Scientist: Which surface does this 66-residue minibinder cover on its target, a GPW/gp25 family protein from Chromobacteriaceae?

Target: MSDYIGLNPHTGHAVSDGEHIRQCIDRILTTPLGSRVERRRVGSLLPDLIDQPLNGKIRMQAMAASVMALAEQEPRIELTRVMLEVGAGERAGALAISVHGRRRGSGQPLEHIVALRS

Starting design: MDEKFLRSIKPLLKNPGKPEKVYFMEISKYNVGLIFIFKDGEMEAIVKKRKDVPQSVIEEGKRNNQ

In silico complex, binder last:
Amino acid sequence: MSDYIGLNPHTGHAVSDGEHIRQCIDRILTTPLGSRVERRRVGSLLPDLIDQPLNGKIRMQAMAASVMALAEQEPRIELTRVMLEVGAGERAGALAISVHGRRRGSGQPLEHIVALRS
Amino acid sequence: MDEKFLRSIKPLLKNPGKPEKVYFMEISKYNVGLIFIFKDGEMEAIVKKRKDVPQSVIEEGKRNNQ
């Protein structure tokens, strides 16, 4: 079985289907809803939520927004788990979403971390 | 929370502790999300088919959403 391969815009080399999915996950989670000129709904509430102080309620809402956006907008992956990762020590203030799922079709596991704030 | 269900989902969770609280989210008519809060404040979300989640767990999560 072979994957569809597109081009990596940074290198000009082929990009596997797995890498393309990870790029789309990044885009979905980091694009504010309504920010695109064209009408298709792309993105999530996550950028707006993390502009606020990260109390327990906002963290829960960020988790929920991430799951909803990916479930609606990335059909090539079956989500299984999402975690919010908060930096400590030298990385205080850092924030990321850890995404776990399986690729539909192959069942191959896929894991990706999306940096939201550094 | 329903102990049988909790035992079935423990392998999906990174935190080995028992969740203190669960929140419920409707993803679609076929899939739901559960957000678990642990004693140390950690949170994990999992996605399950609606049919695989006991109604008592859904109701508990909805109560906690309020």
């Amino acid at each position: 079985m072979s994957d569809y391969i597109g081009l990596n815009p940074h290198t000009g080399h082929a990009v596997s289907d797995g890498e393309h999915i990870r790029q789309c996950i990044d885009r979905i989670l980091t694009t504010p809803l309504g920010s695109r000129v064209e009408r298709r709904r792309v993105g999530s509430l996550l950028p707006d939520l993390i502009d606020q102080p990260l109390n327990g309620k906002i963290r829960m809402q960020a988790m929920a927004a991430s799951v909803m956006a990916l479930a609606e907008q990335e059909p090539r992956i079956e989500l299984t788990r999402v975690m919010l990762e908060v930096g400590a020590g030298e990385r205080a203030g850092a924030l990321a979403i850890s995404v776990h799922g399986r690729r539909r079709g192959s069942g191959q596991p896929l894991e990706h971390i999306v940096a939201l704030r550094s | 929370m329903d102990e049988k269900f909790l035992r079935s989902i423990k392998p999906l969770l990174k935190n080995p502790g028992k969740p203190e609280k669960v929140y419920f989210m409707e993803i679609s008519k076929y899939n739901v999300g559960l957000i678990f809060i642990f004693k140390d404040g950690e949170m994990e979300a999992i996605v399950k088919k609606r049919k695989d989640v006991p109604q008592s767990v859904i109701e508990e999560g909805k109560r906690n959403n309020q």

Colleague: It covers a largely hydrophobic helical face, from G56 to A71, and the neighbouring strand, E78 to M83, which pairs with the binder's third strand. All the structures and effects on binding here are computed predictions, not laboratory measurements.

Scientist: In that third strand, binder I46 only grazes target T80 and R81. What does I46L do?

Colleague: Computed binding goes down, and the binder has no reliable placement. Isoleucine's branched shape may support the strand better here, but such faint contacts explain little.

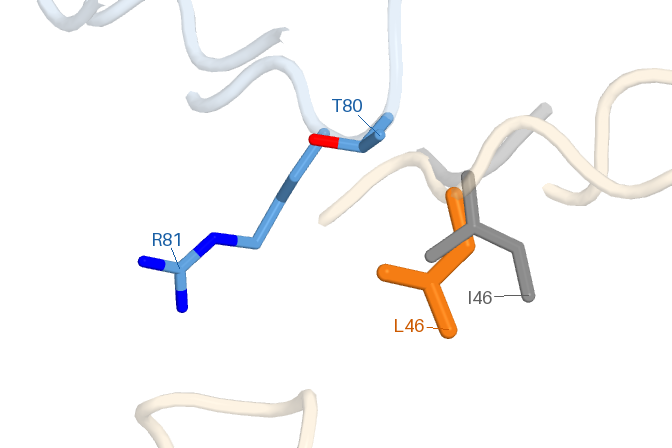
I46L is shown beside target T80 and R81, with the old side chain gray, the new one orange and target residues blue. Each close-up shows one of several predicted models, with close polar atoms joined by dashes; some don't hold up in repeat predictions, and the text doesn't count them.

Scientist: What about L12F, E44Y and A45S together? Binder L12 brushes target R81, E44 forms a salt bridge with R81 and touches M83, and A45 shares a backbone hydrogen bond with V82.

Colleague: They give a large predicted loss and an uncertain complex. Removing the charge pair or putting polar serine near hydrophobic residues could each contribute.

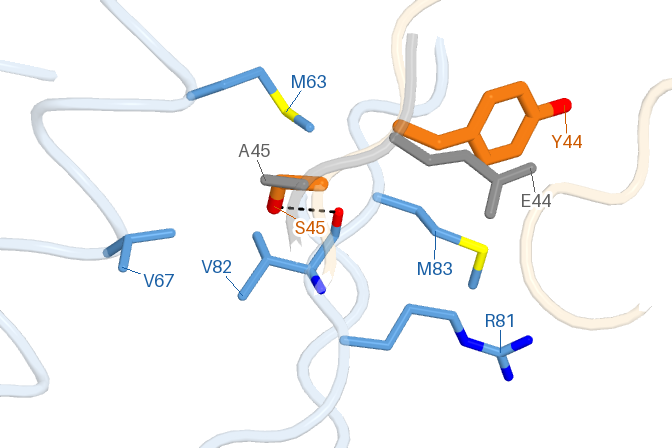
A45S and E44Y are shown with target M63, V67 and R81 to M83.

Scientist: Binder G41 makes a backbone hydrogen bond to target R59. How does G41E fare?

Colleague: It is predicted to be deleterious, with no dependable binding arrangement. Glycine may allow a backbone shape that glutamate adopts less easily. The starting design stays.

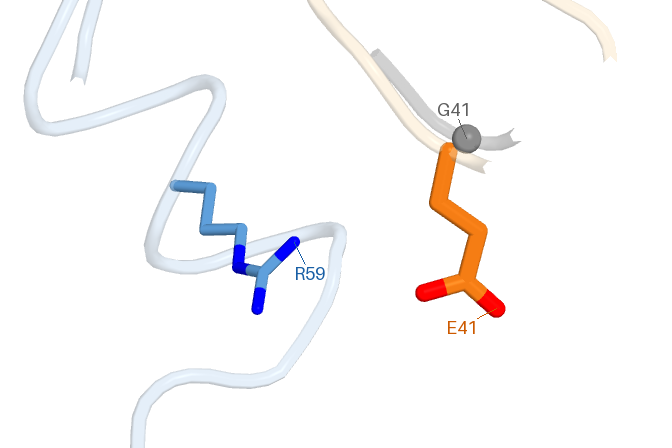
G41E is shown beside target R59.

Scientist: M25, in the binder's first strand, rests against target A64, V67 and M68. What happens with M25F?

Colleague: Computed binding goes up, making this the best design so far. Phenylalanine meets the same three residues, and its rigid ring probably fits this hydrophobic patch better than flexible methionine. Elsewhere, target R81 loses its salt bridge with binder E44 but gains a backbone hydrogen bond from L12.

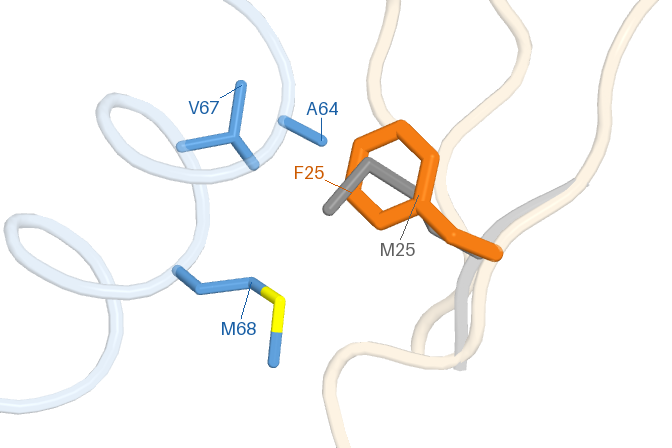
M25F is shown against target A64, V67 and M68.

Scientist: With F25 kept, what do I35M, A45L and V47H do? Binder I35 contacts target M60 and M63, A45 contacts M63, and V47 contacts L79. The latter two also pair with the target strand.

Colleague: The design underperforms badly in silico, and its placement is unreliable. Polar histidine may suit the L79 patch poorly, though the three effects cannot be separated.

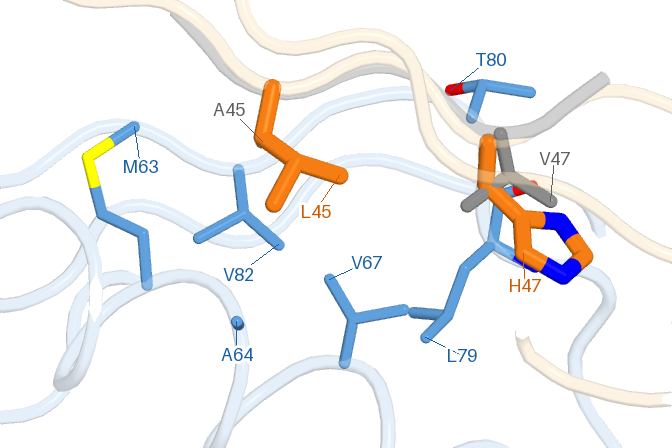
A45L and V47H are shown with target M63, V67, L79 and V82.

Scientist: And E26I with E44F? Binder E26 just reaches target M68, while E44 lies against M83.

Colleague: That is a predicted loss. Both new residues keep those contacts, but binder K14 leaves target M83 and approaches R81. Repulsion between these positive charges, with no glutamate to offset it, may be the cost.

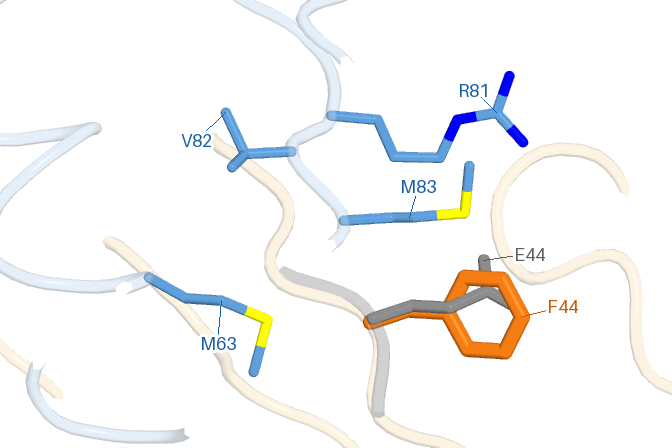
E44F is shown with target M63 and R81 to M83.

Scientist: Binder Y23 and I35 both touch target M60, and I35 and A45 touch M63. What comes of Y23W, I35F and A45Q?

Colleague: Computed binding falls sharply, leaving no well-defined complex. Three larger side chains may overcrowd the face that meets the helix.

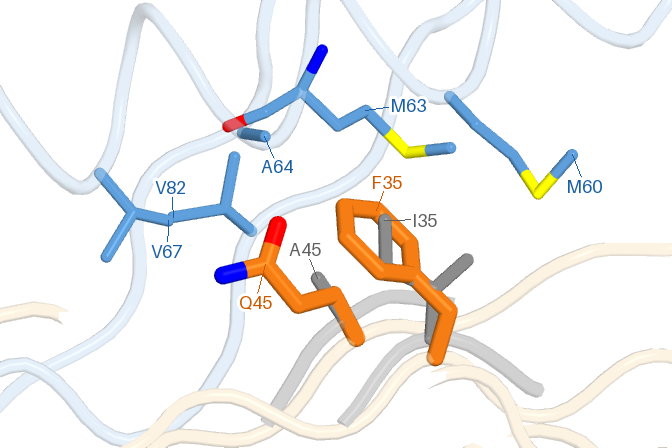
A45Q and I35F are shown with target M60, M63, V67 and V82.

Scientist: K14, in a binder loop, leans on target M83. What about K14F?

Colleague: It is predicted to be neutral, so K14 stays. The ring finds no lasting partner. Binder Y30 gains target A71 and E72, while F25 loses V67 and M68, so the changes elsewhere may cancel out.

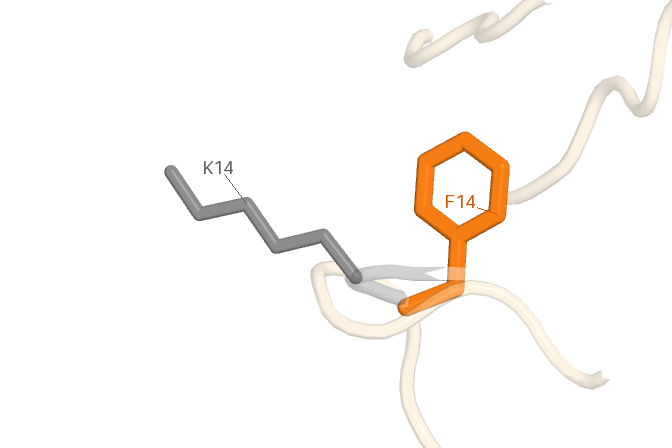
K14F is shown with the old binder overlaid on the new pose and no target residue close enough to draw.

Scientist: What do E44Y and A45P do? Binder E44 touches target M83, and A45 touches M63 while bonding to V82's backbone.

Colleague: They are predicted to be very harmful, and no trustworthy pose emerges. Proline lacks the backbone hydrogen used in strand pairing, making it a likely cause, although tyrosine may contribute.

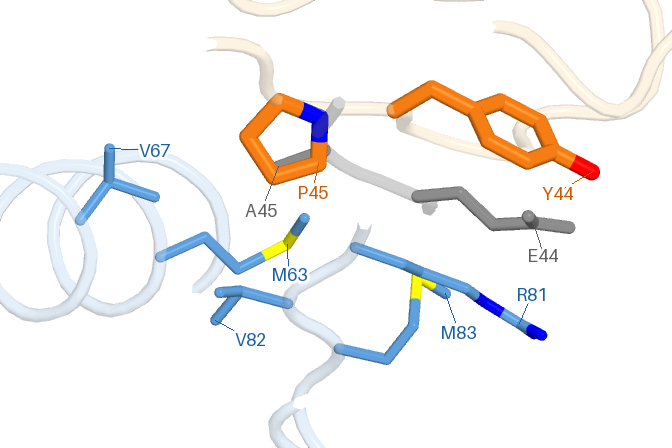
A45P and E44Y are shown with target M63, V67 and R81 to M83.

Scientist: Binder M43 nestles among target G56, R59, M60 and M63. How does M43Q compare?

Colleague: It brings a large predicted loss. Glutamine still touches R59 and M63 and forms hydrogen bonds to the backbone of G56 and M60. Those bonds apparently cannot repay the cost of burying a polar group in place of methionine.

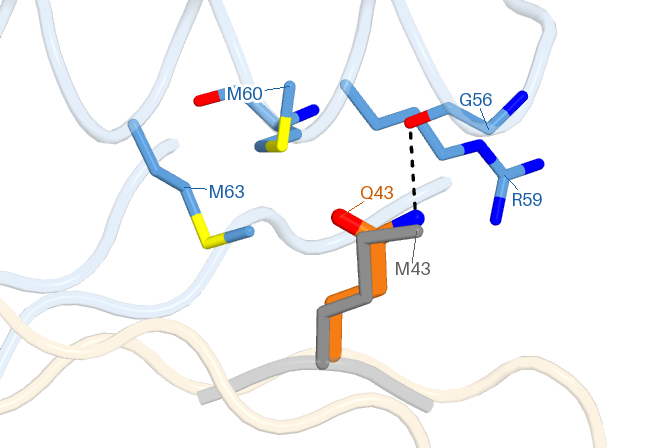
M43Q is shown among target G56, R59, M60 and M63.

Scientist: And F25V with A45W? Binder F25 covers target A64, V67 and M68, and A45 sits against M63.

Colleague: Computed binding drops steeply, with no convincing placement. Valine may leave the helix poorly covered, while tryptophan may be too bulky beside the paired strands.

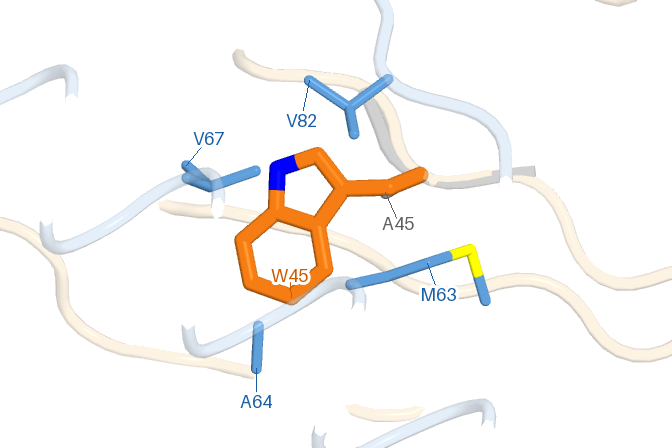
A45W is shown with target M63, A64, V67 and V82.

Scientist: Binder loop residue I27 touches target V67, and A45 still meets M63 and V82's backbone. What about I27V with A45L?

Colleague: The pair outperforms in silico and becomes the best design so far. V27 keeps its contact, and L45 retains the backbone bond while packing against M63, V67 and V82. Binder E44 also regains its salt bridge. Fuller packing between the target's helix and strand may help, but neither mutation is isolated.

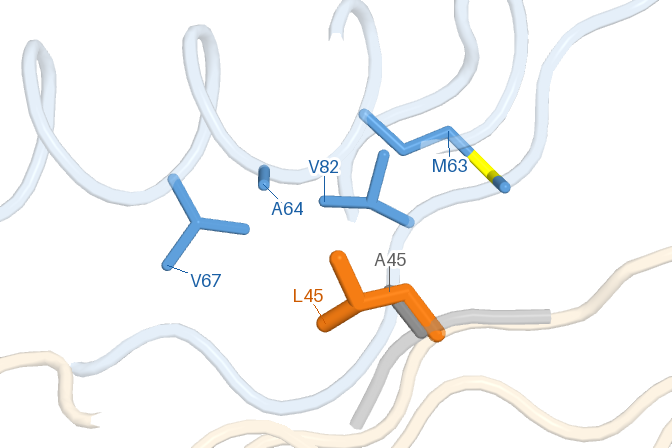
A45L is shown with target M63, A64, V67 and V82.

Scientist: From there, what do I37T, L45A and I46L do? Binder I37 grazes target M60, L45 has the contacts you just described, and I46 skims T80 and R81.

Colleague: They are predicted to be beneficial, and all three carry forward. T37 has no persistent target contact, A45 keeps M63 and V82 but loses V67, and L46 settles against R81. That packing may help, yet I46L alone is a predicted loss in the starting design, so the contacts do not fully explain the gain.

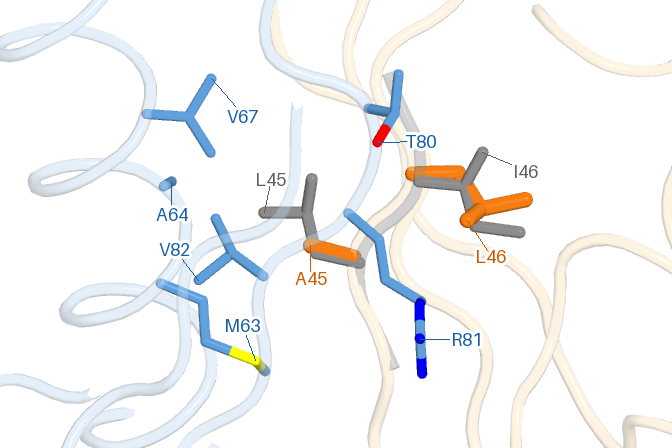
L45A and I46L are shown with target M63, V67 and T80 to V82.

Scientist: What about L12K with A45I? L12, in the binder's helix, brushes target R81, and A45 contacts M63 and V82.

Colleague: This design underperforms in silico. K12 still hardly reaches R81. I45 keeps M63 and the backbone bond but trades packing against V82 for V67, while binder I35 loses M63. Branching close to the backbone may fit awkwardly here.

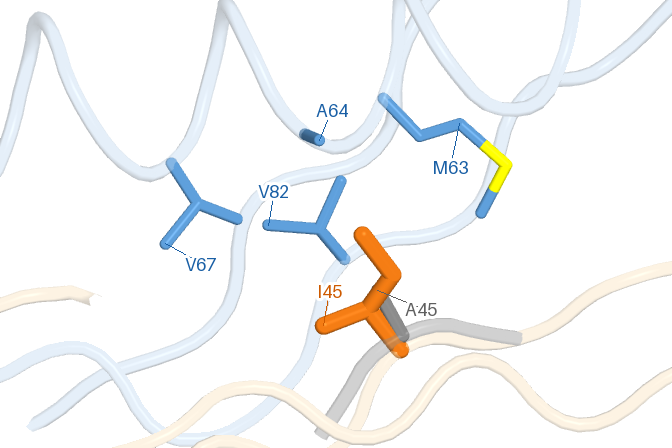
A45I is shown with target M63, A64, V67 and V82.

Scientist: Binder E44 has its salt bridge to target R81 and touches M83. What does E44L do?

Colleague: Computed binding goes down. Leucine lies against both residues but cannot pair with arginine's charge, which suggests that hydrophobic contact is an incomplete substitute.

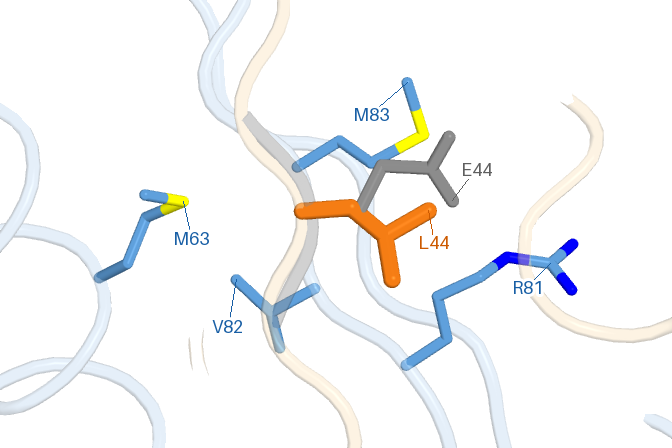
E44L is shown with target M63 and R81 to M83.

Scientist: Binder L12 lightly touches target R81, and L46 rests against it. How do L12F and L46R fare?

Colleague: They are predicted to be strongly deleterious. The binder shifts, with F12 reaching target M60 while F25 and V27 lose V67. R46 still contacts R81. Repulsion between the arginines, or the new ring's pull toward M60, could drive the move.

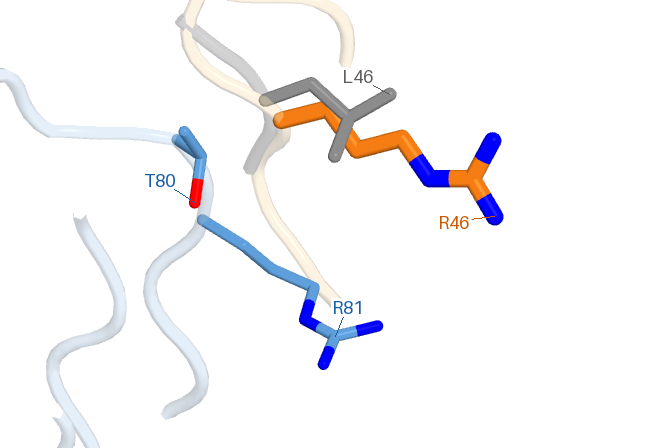
L46R is shown beside target T80 and R81.

Scientist: And V27K with V47Y? Both binder valines touch target V67, and V47 also contacts L79 and pairs with T80's backbone.

Colleague: The predicted loss is large, and the binder's position becomes uncertain. A charge and a bulky ring may both be poor matches for this hydrophobic patch.

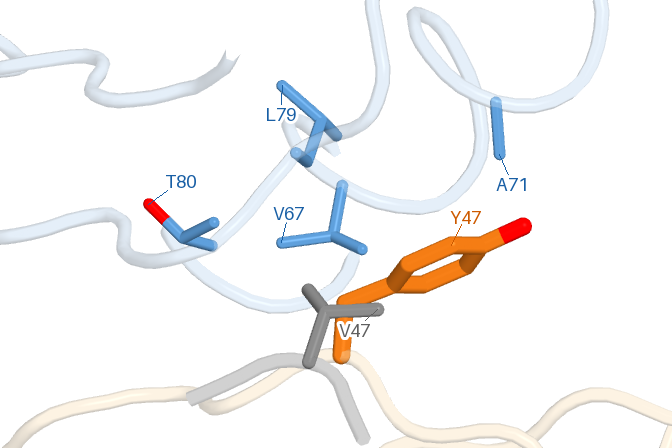
V47Y is shown with target V67, A71, L79 and T80.

Scientist: What about K14R, E44D and A45L? Binder K14 and E44 touch target M83, E44 bridges to R81, and A45 meets M63 and V82.

Colleague: Together they are predicted to be harmful. R14 adds a salt bridge to target E85 and L45 reaches V67, but D44 keeps only M83. Aspartate may be too short to reach R81, a loss that could outweigh the additions.

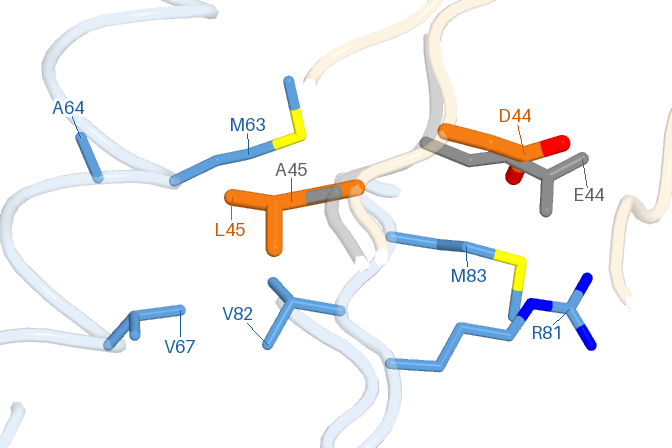
A45L and E44D are shown with target M63, V67 and R81 to M83.

Scientist: Binder L46 lies against target R81. What happens with L46D?

Colleague: Computed binding goes down sharply. Aspartate forms a salt bridge with R81, but the binder moves, and F25 loses target A64 and V67. Aspartate's poor fit to strand geometry may disturb the wider interface.

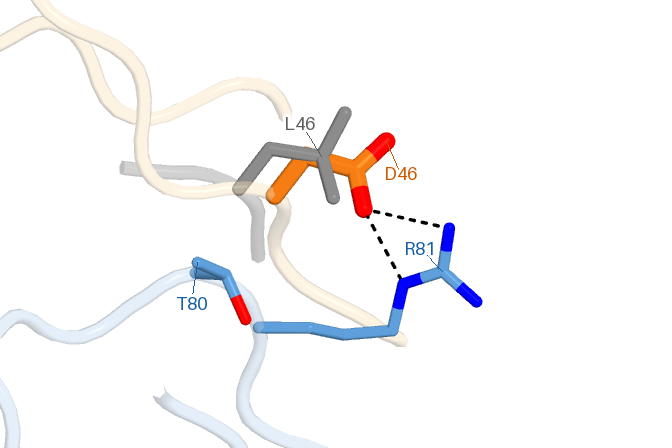
L46D is shown beside target T80 and R81.

Scientist: Which design is best overall?

Colleague: The one carrying M25F, I27V, I37T and I46L. It far outperforms the starting design in silico, and its interface is confidently predicted.

Final design: MDEKFLRSIKPLLKNPGKPEKVYFFEVSKYNVGLIFTFKDGEMEALVKKRKDVPQSVIEEGKRNNQ

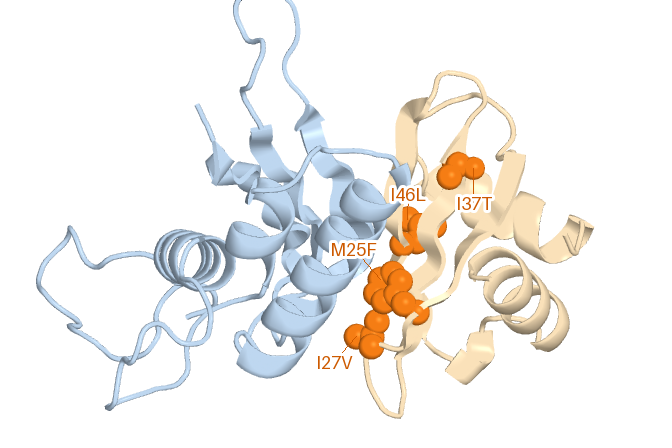
The final complex is shown with the target pale blue, the binder pale orange and side chains that differ from the start as orange spheres.

Scientist: So what does this target want from a binder?

Colleague: The predictions favor a paired strand beside a hydrophobic face. Binder positions 45 and 47 make backbone bonds to target V82 and T80, with alanine or leucine fitting at 45 and valine at 47. Glycine at 41 bonds to target R59. Over the helix, they favor methionine at 43 and phenylalanine at 25, accompanied by binder Y23, V27 and I35. Beside target R81, they favor glutamate at 44 for the salt bridge and a hydrophobic side chain at 46.

They disfavor a polar replacement at 43, glutamate at 41 and aspartate at 46. Combined mutations also caution against proline, polar residues or tryptophan at 45, arginine at 46 and rings at 47. An added hydrogen bond or salt bridge is not expected to help if it costs the hydrophobic fit against the helix.